The starting design is a 65-residue minibinder that lays its three strands and second helix against the N-terminal region of bacterial leucyl/phenylalanyl-tRNA--protein transferase.

Target: MNDQIELTPELMLGAYSVGLFPMGSSEDPDRLDWYDPDPRGVMPLYGFHLPKRLCRTALSERFTVTTDRDFEGVMRACAAPAPGRETTWISETILSLFCRLHDMGYGHSIEAWRDGEMVGGLYGVALGSAFFGESMFSRETDASKVALVHLVARLRLWGYDLLDTQFGTTHLSQFGGIEIDAADYKNRLREATRSEQRWTPLSATEIAAEIRQIREETRLAGG

Starting design: MAERIERVVREMRREGEEQGFLPIEKSEVEAVYEYKRELRREGRKDVDLLIIKKGDGFQVFILLR

Modelled complex:
């Protein structure tokens, strides 16, 4: 049954600020279910594992990477039915809510393009110096991974402290994703929300240099 | 349930807190939705609520405006 609780951008941001995150309901496309998990998934910004081959792809001209060009398109692609996922988890109501967050400067996206087509991307919510990675999609090999590499590089350059992934997964563990206890997570989130970072323009040169730095850190750690 | 939430709200205001939590039982979830509907009927926009699953239980996240 569709609940009558109204979601607003302010309520969403308040929830994120205390470590709550939403997931779409498979039973009701107009509903978000909210969670406070223990342990909590995070991606280390200064322990991100960048394989040599992925670094080469991320630095190549195979994909053009942009930010905030098509936030709505990224969300729709992430929610679209796909092999092994026959239903969308998002409604037009929920999409509109996140698009409002984007218009307010909190929702952000990264798009990977090839030959004029969006072939991968990710989106999330930025609050203070924390970024909550919500979802990603890939239509071509490595497209979402390249978007993730660019996200980490940009978050480092902007001075972010925390990249939240909600839960640990085997997919993210290949890049150094870990789970930490909820109390530690909430302490880090509290500290991260004491300063605010903006998604300001970055040059391709700056981003490429940061990606190379991430690769060098990975190499020095044995990877 | 309304009385419990309003008690927490009053305490939050007294302490200057904008965010709070109230643990609830699964059987109490419907009463929280009824309270939210009452807030809407009264035109109140000073209190927002979310129902959260935490472990095997539930909580209400309370946001003061």
């Amino acid at each position: 049954m569709n609940d009558q609780i109204e979601l607003t951008p302010e309520l969403m941001l308040g929830a994120y600020s205390v470590g709550l995150f939403p997931m779409g309901s498979s039973e009701d496309p107009d509903r978000l279910d909210w969670y406070d998990p223990d342990p909590r998934g995070v991606m280390p910004l200064y322990g991100f594992h960048l394989p040599k081959r992925l670094c080469r792809t991320a630095l190549s001209e195979r994909f053009t990477v942009t930010t905030d060009r098509d936030f709505e398109g990224v969300m729709r692609a992430c929610a679209a039915p796909a092999p092994g996922r026959e239903t969308t988890w998002i409604s037009e109501t929920i999409l509109s809510l996140f698009c409002r967050l984007h218009d307010m400067g909190y929702g952000h996206s990264i798009e990977a393009w090839r030959d004029g087509e969006m072939v991968g991307g990710l989106y999330g919510v930025a609050l203070g110096s924390a970024f909550f990675g919500e979802s990603m999609f890939s239509r071509e090999t490595d497209a979402s991974k390249v978007a993730l590499v660019h996200l980490v590089a940009r978050l480092r350059l902007w001075g972010y402290d925390l990249l939240d992934t909600q839960f640990g997964t085997t997919h993210l563990s290949q890049f150094g994703g870990i789970e930490i206890d909820a109390a530690d997570y909430k302490n880090r989130l509290r500290e991260a929300t004491r300063s605010e970072q903006r998604w300001t323009p970055l040059s391709a040169t700056e981003i490429a240099a940061e990606i190379r730095q991430i690769r060098e850190e990975t190499r020095l750690a044995g990877g | 349930m309304a009385e419990r939430i309003e008690r927490v709200v009053r305490e939050m205001r007294r302490e200057g807190e904008e965010q709070g939590f109230l643990p609830i039982e699964k059987s109490e979830v419907e009463a929280v939705y009824e309270y939210k509907r009452e807030l809407r009927r009264e035109g109140r926009k000073d209190v927002d609520l979310l129902i959260i699953k935490k472990g095997d239980g539930f909580q209400v996240f309370i946001l003061l405006r």

Binder F61 nestles among target L11, G14, A15, V18 and L20. Nearby, binder L50 and I52 cover target L11, L20, W34 and Y35, while binder K53 pairs backbone to backbone with target W34. Every structure and binding outcome here is computed, not measured.

## Trial 1: L50W and I52Y

Would the L50W, I52Y variant bind less well than the starting design?

Result: Yes, it is predicted to bind less well. Both original side chains touch target W34, and the variant has no reliable pose, perhaps because two bulky rings crowd that surface. The starting design remains the current lead.

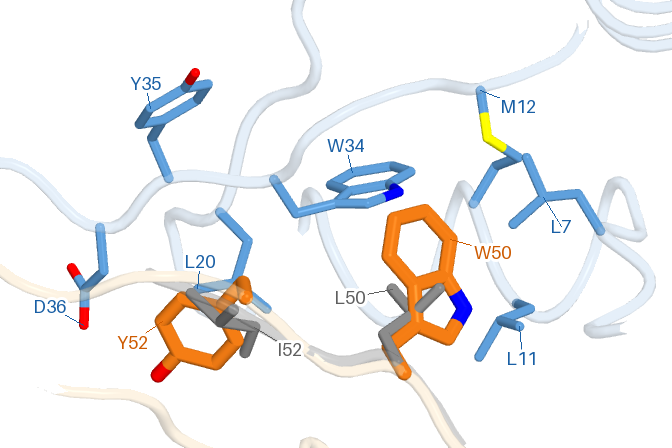
L50W and I52Y laid onto the earlier pose near target L11, L20 and W34, with old side chains gray, new ones orange and target residues blue. Here and below, any dashes link polar atoms that lie close in one sampled model; the text follows the consensus of the predictions, so the two can differ.

## Trial 2: K36R and L50S

If only improved binding counts, does K36R with L50S qualify?

Result: It doesn't; predicted binding goes down. Binder K36 rests on target I5, and binder L50 on target L11 and W34. The variant cannot be placed confidently, possibly because serine leaves that greasy patch uncovered.

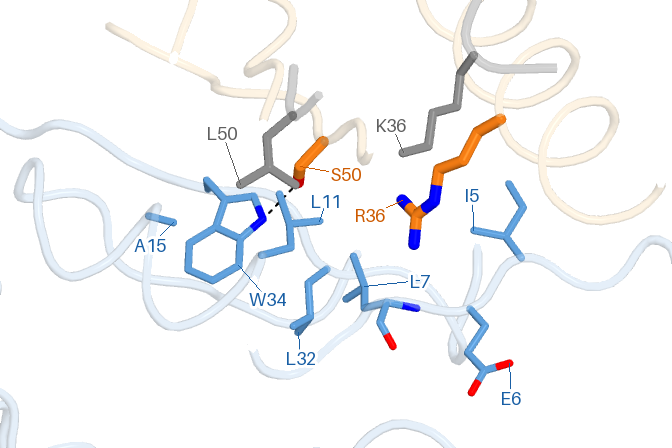
K36R and L50S beside target I5, L11 and W34.

## Trial 3: Q19K and L49F

What is the expected effect of Q19K with L49F?

Result: It is expected to enhance binding. Lysine keeps glutamine's hydrogen bond to target S17 and adds packing against target V18, while either residue at binder position 49 only grazes target I5 and L11. The added packing may help, though neither edit is tested alone. Both carry forward.

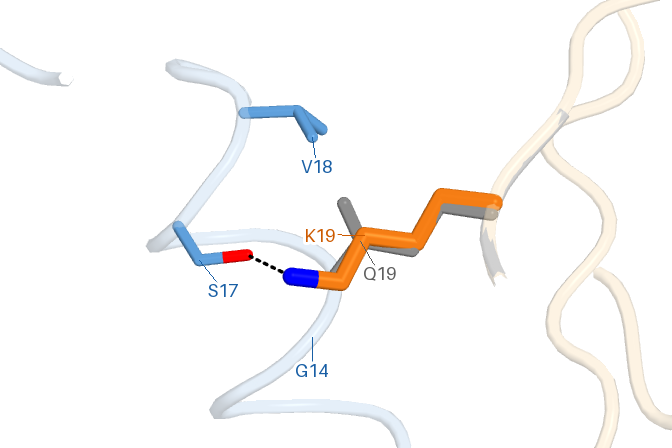
Q19K beside target G14, S17 and V18.

## Trial 4: I51T and F61W

Would I51T with F61W be a gain or a loss?

Result: A large predicted loss. In the current lead, I51 merely brushes target W34, whereas binder F61 fits against the target helix around G14 and A15. No dependable pose emerges; tryptophan may be too big for that spot.

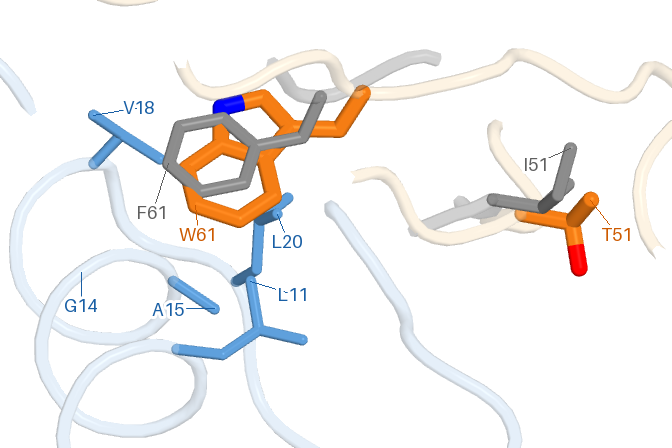
I51T and F61W, with target L11, G14, A15 and V18.

## Trial 5: K53W and R65S

Is K53W with R65S deleterious to binding?

Result: No, it is modelled as neutral. Tryptophan preserves the backbone bond to target W34 and packing on target Y35, adding a backbone bond to target D36. Serine drops arginine's hydrogen bond to target T8. Neither edit is kept.

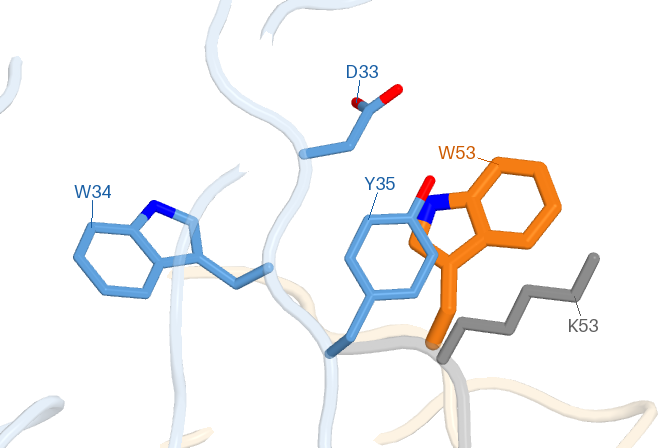
K53W beside target D33, W34 and Y35.

## Trial 6: I51V and F61N

If we swap in I51V and F61N, does the binder hold on any differently?

Result: Yes, it is predicted to lose much of its hold. The variant's placement is uncertain. Valine trims a marginal contact residue, so the likelier cause is small, polar asparagine replacing a ring that covers target L11, V18 and L20.

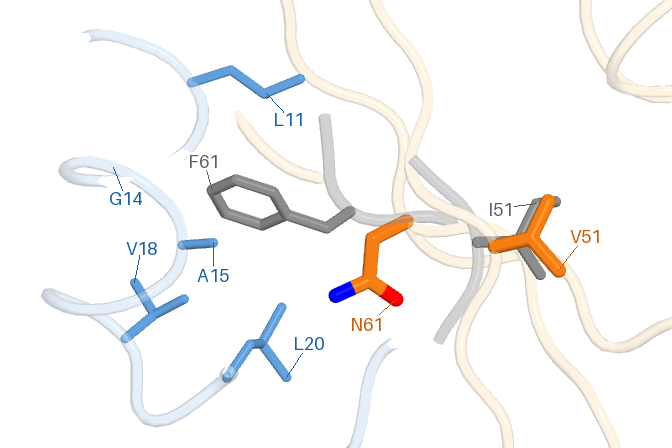
I51V and F61N, with target L11, V18 and L20.

## Trial 7: K19V and F61N

Would the K19V, F61N variant bind less well than the current lead?

Result: Yes, far less well in the prediction. Valine's side chain cannot supply lysine's hydrogen bond to target S17, and again no convincing pose appears. Two large losses sharing F61N cast suspicion on that edit.

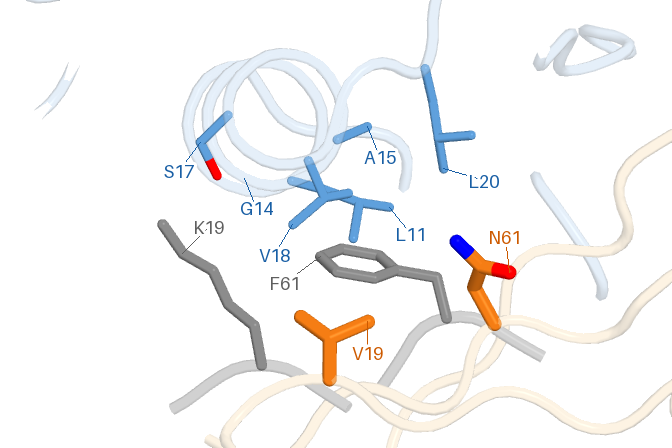
K19V and F61N near target G14, S17 and V18.

## Trial 8: K36V and I52M

Does K36V with I52M qualify as an improvement?

Result: It doesn't; computed binding is flat. Methionine extends isoleucine's contact with target L20 to target W34, Y35 and D36. However, valine gives up a hydrogen bond to the target E6 backbone, and binder K53 loses target W34 and Y35. These shifts may cancel, and the current lead stands.

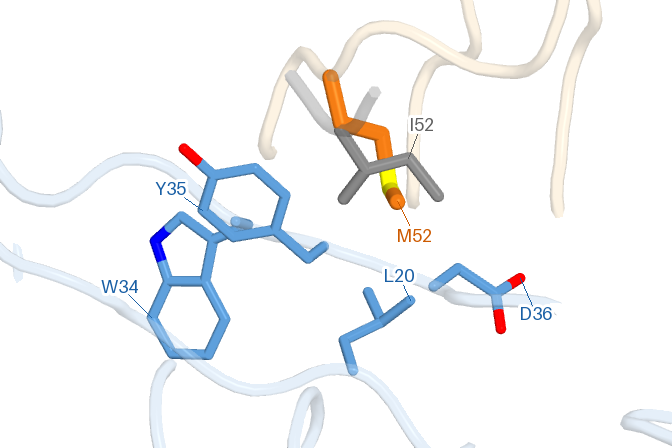
I52M among target L20, W34, Y35 and D36.

## Trial 9: Y33G and L50I

What should we expect from Y33G with L50I?

Result: It is expected to diminish binding. Isoleucine retains leucine's contacts with target L11 and W34, but glycine abandons target I5, and binder R65 loses its bond to target T8. Glycine might also loosen the binder's helix.

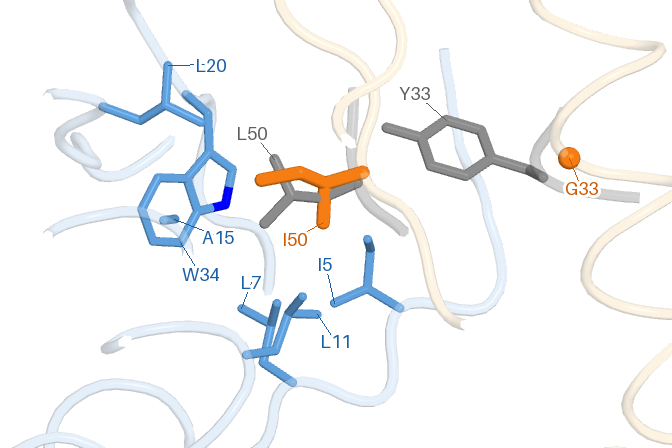
Y33G and L50I near target I5, L11 and W34.

## Trial 10: I51P and R65L

Is I51P with R65L a gain or a loss for binding?

Result: A predicted gain. Proline skims target W34 as isoleucine does, and leucine trades a hydrogen bond to target T8 for a faint touch on target E10. Binder R37 picks up target D3, but the contacts don't clearly explain the gain. Both edits join the current lead.

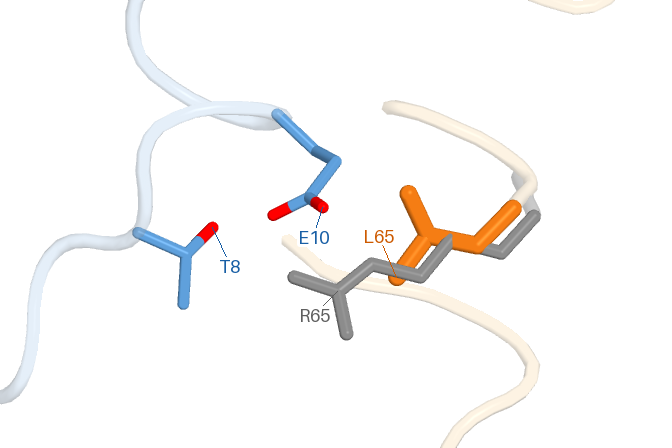
R65L beside target T8 and E10.

## Trial 11: R37N and F61L

Does R37N with F61L harm binding?

Result: Yes, the predicted harm is large. Binder R37 lies against target D3 and I5, and binder F61 against the target helix. The variant has no trustworthy pose. Hydrophobicity alone may not suffice at binder position 61, although R37N could share the blame.

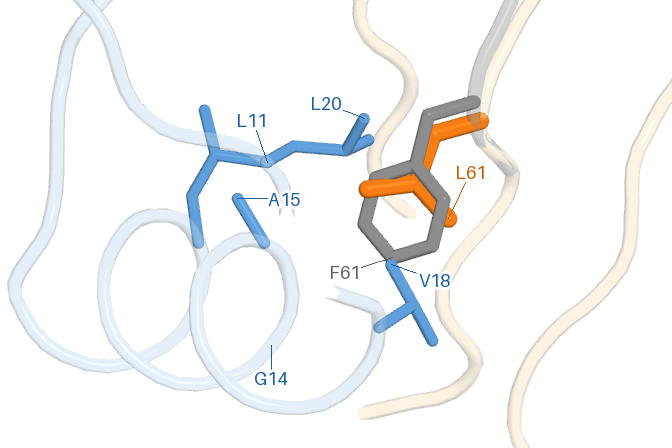
F61L among target L11, A15, V18 and L20.

## Trial 12: Y33K and I52K

With Y33K and I52K swapped in, does the binder's grip change?

Result: Yes, its modelled grip weakens sharply. Binder position 33 loses its contact in the current lead, target R31, while position 52 keeps target L20 but loses target W34. Neighbouring K53 also loses its backbone bond to target W34. A charge probably suits this hydrophobic patch poorly.

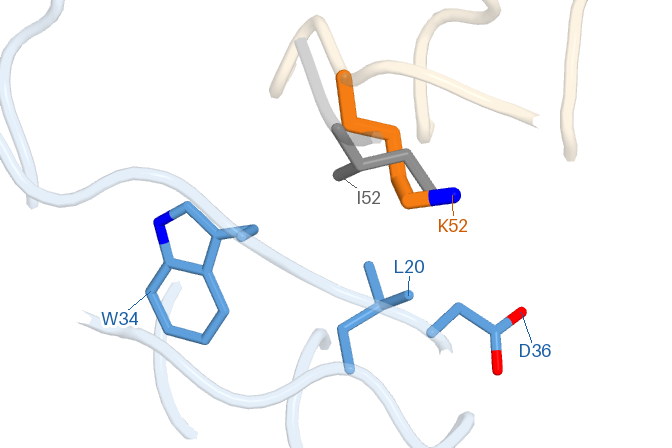
I52K near target L20, W34 and D36.

## Trial 13: K36L and R37Y

Would the K36L, R37Y variant bind more weakly than the current lead?

Result: Yes, weaker binding is predicted. Leucine loses lysine's packing on target I5 and its bond to the target E6 backbone. Tyrosine keeps target I5 but releases target D3. New hydrogen bonds from binder R40 and K53 apparently don't compensate.

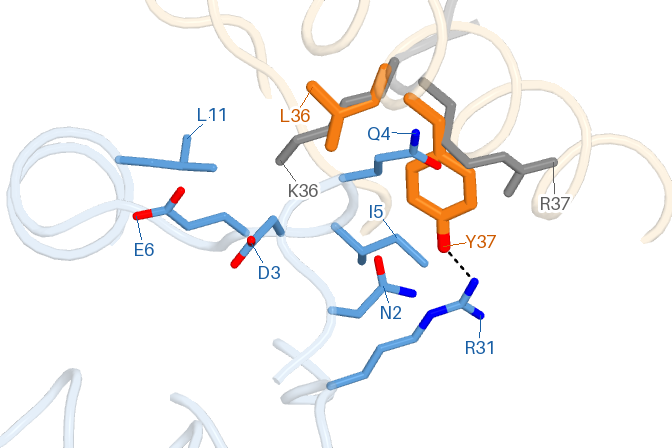
K36L and R37Y beside target D3, I5 and E6.

## Trial 14: K19F and E30W

If better binding is the requirement, does K19F with E30W qualify?

Result: It doesn't; computed binding falls. Phenylalanine touches target G14 and V18 but forfeits the hydrogen bond to target S17. Tryptophan removes a salt bridge to target R31 and finds no lasting partner. Either polar loss could matter.

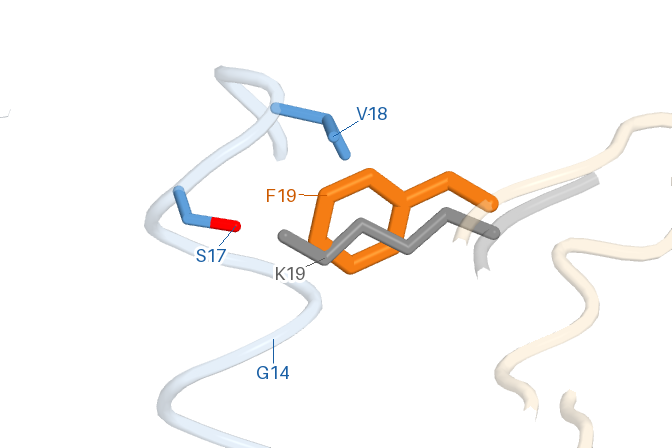
K19F beside target G14, S17 and V18.

## Trial 15: D48V and K53W

In short, how should D48V with K53W affect binding?

Result: It is expected to diminish binding greatly. Binder D48 contacts target L11, and binder K53 pairs with the target's strand. The variant cannot be positioned reliably. Since K53W belongs to a neutral pair in trial 5, D48V or the combination seems responsible.

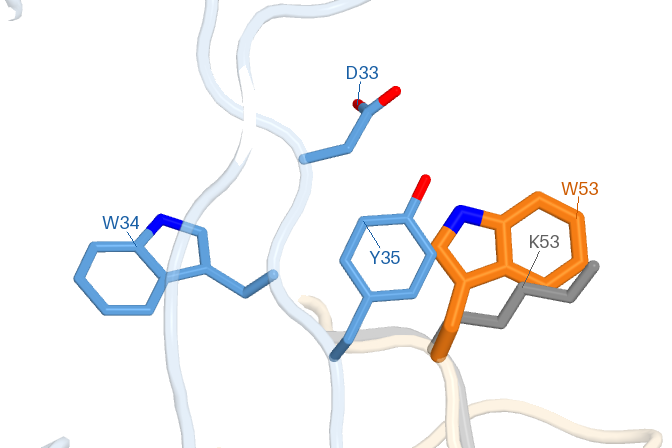
K53W alongside target D33, W34 and Y35.

## Trial 16: R40Y and L63W

Would R40Y with L63W bring a gain or a loss?

Result: A predicted loss. Tyrosine settles on target I5, which arginine only grazes, and tryptophan spreads from target L11 to target E10 and G14. Binder R37 loses target D3, but contacts mostly grow, leaving the decline unexplained.

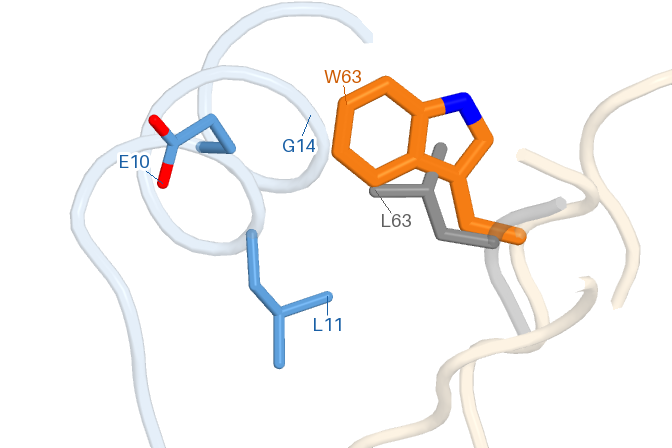
L63W against target E10, L11 and G14.

## Trial 17: Y33R and I52V

Is Y33R with I52V deleterious to binding?

Result: No, it is predicted to be highly advantageous. Valine keeps target L20 and W34 and adds target Y35. Binder F21 now reaches target L20, and binder Q59 hydrogen-bonds to target D36. Arginine, like tyrosine, rests on target R31, despite their matching charges. The smaller valine may allow closer seating, but credit cannot be divided. Both edits carry forward.

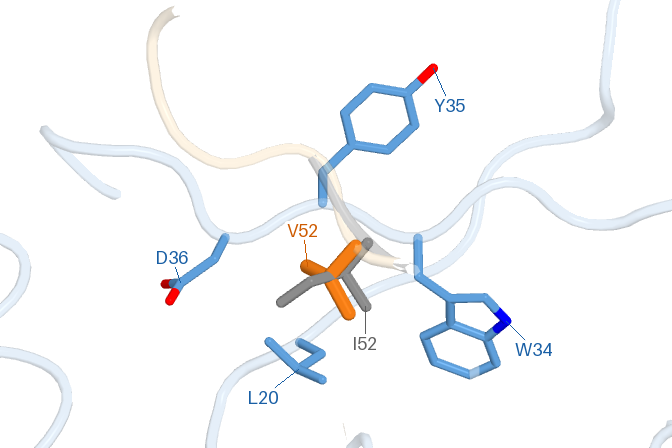
I52V among target L20, W34, Y35 and D36.

## Trial 18: L63M and L65Y

If we swap in L63M and L65Y, does the binder hold on differently?

Result: Not really; predicted binding is about the same. Methionine keeps target L11 and adds target E10 and G14, tyrosine stays as peripheral as leucine, and binder K19 exchanges its bond to target S17 for contact with target G14. Neither edit is kept.

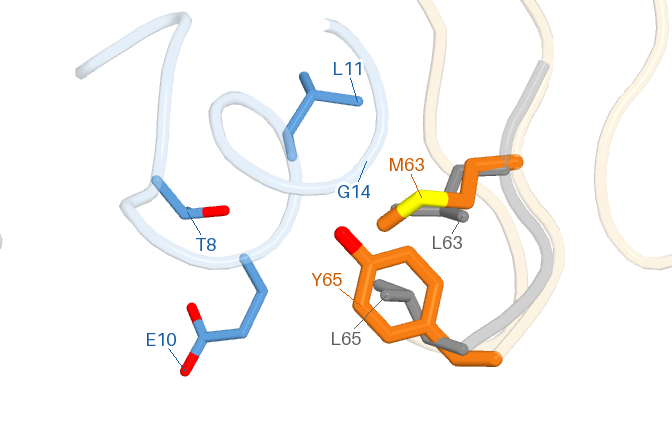
L63M and L65Y near target T8, E10, L11 and G14.

## What this target wants

The best design, from trial 17, carries Q19K, Y33R, L49F, I51P, I52V and R65L. It has a confidently modelled interface and is predicted to bind far better than the start.

Final design: MAERIERVVREMRREGEEKGFLPIEKSEVEAVREYKRELRREGRKDVDFLPVKKGDGFQVFILLL

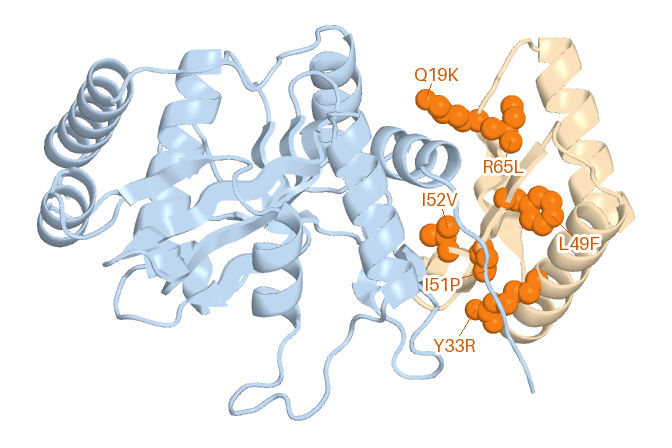
The final complex, with the target pale blue, the binder pale orange and side chains that differ from the start as orange spheres.

The predictions favor a closely fitted hydrophobic centre, though paired edits make each positional preference an inference. Keep phenylalanine at binder position 61 against the target helix: every variant replacing it fares far worse. Favor leucine at binder position 50, over target L11 and W34, and compact valine at binder position 52, against target L20, W34 and Y35.

Around that centre, the predictions favor keeping binder K53's backbone pairing with the target, where side-chain identity seems less important. Lysine at binder position 19 suits both target S17 and V18. The best design also retains binder D48 and L63 on target L11, and binder K54's salt bridge to target D36.

Avoid tryptophan or serine at binder position 50, tyrosine or lysine at 52, and glycine at 33. Be wary of adding bulk simply to touch more of the target, since extra contacts here do not reliably improve predicted binding.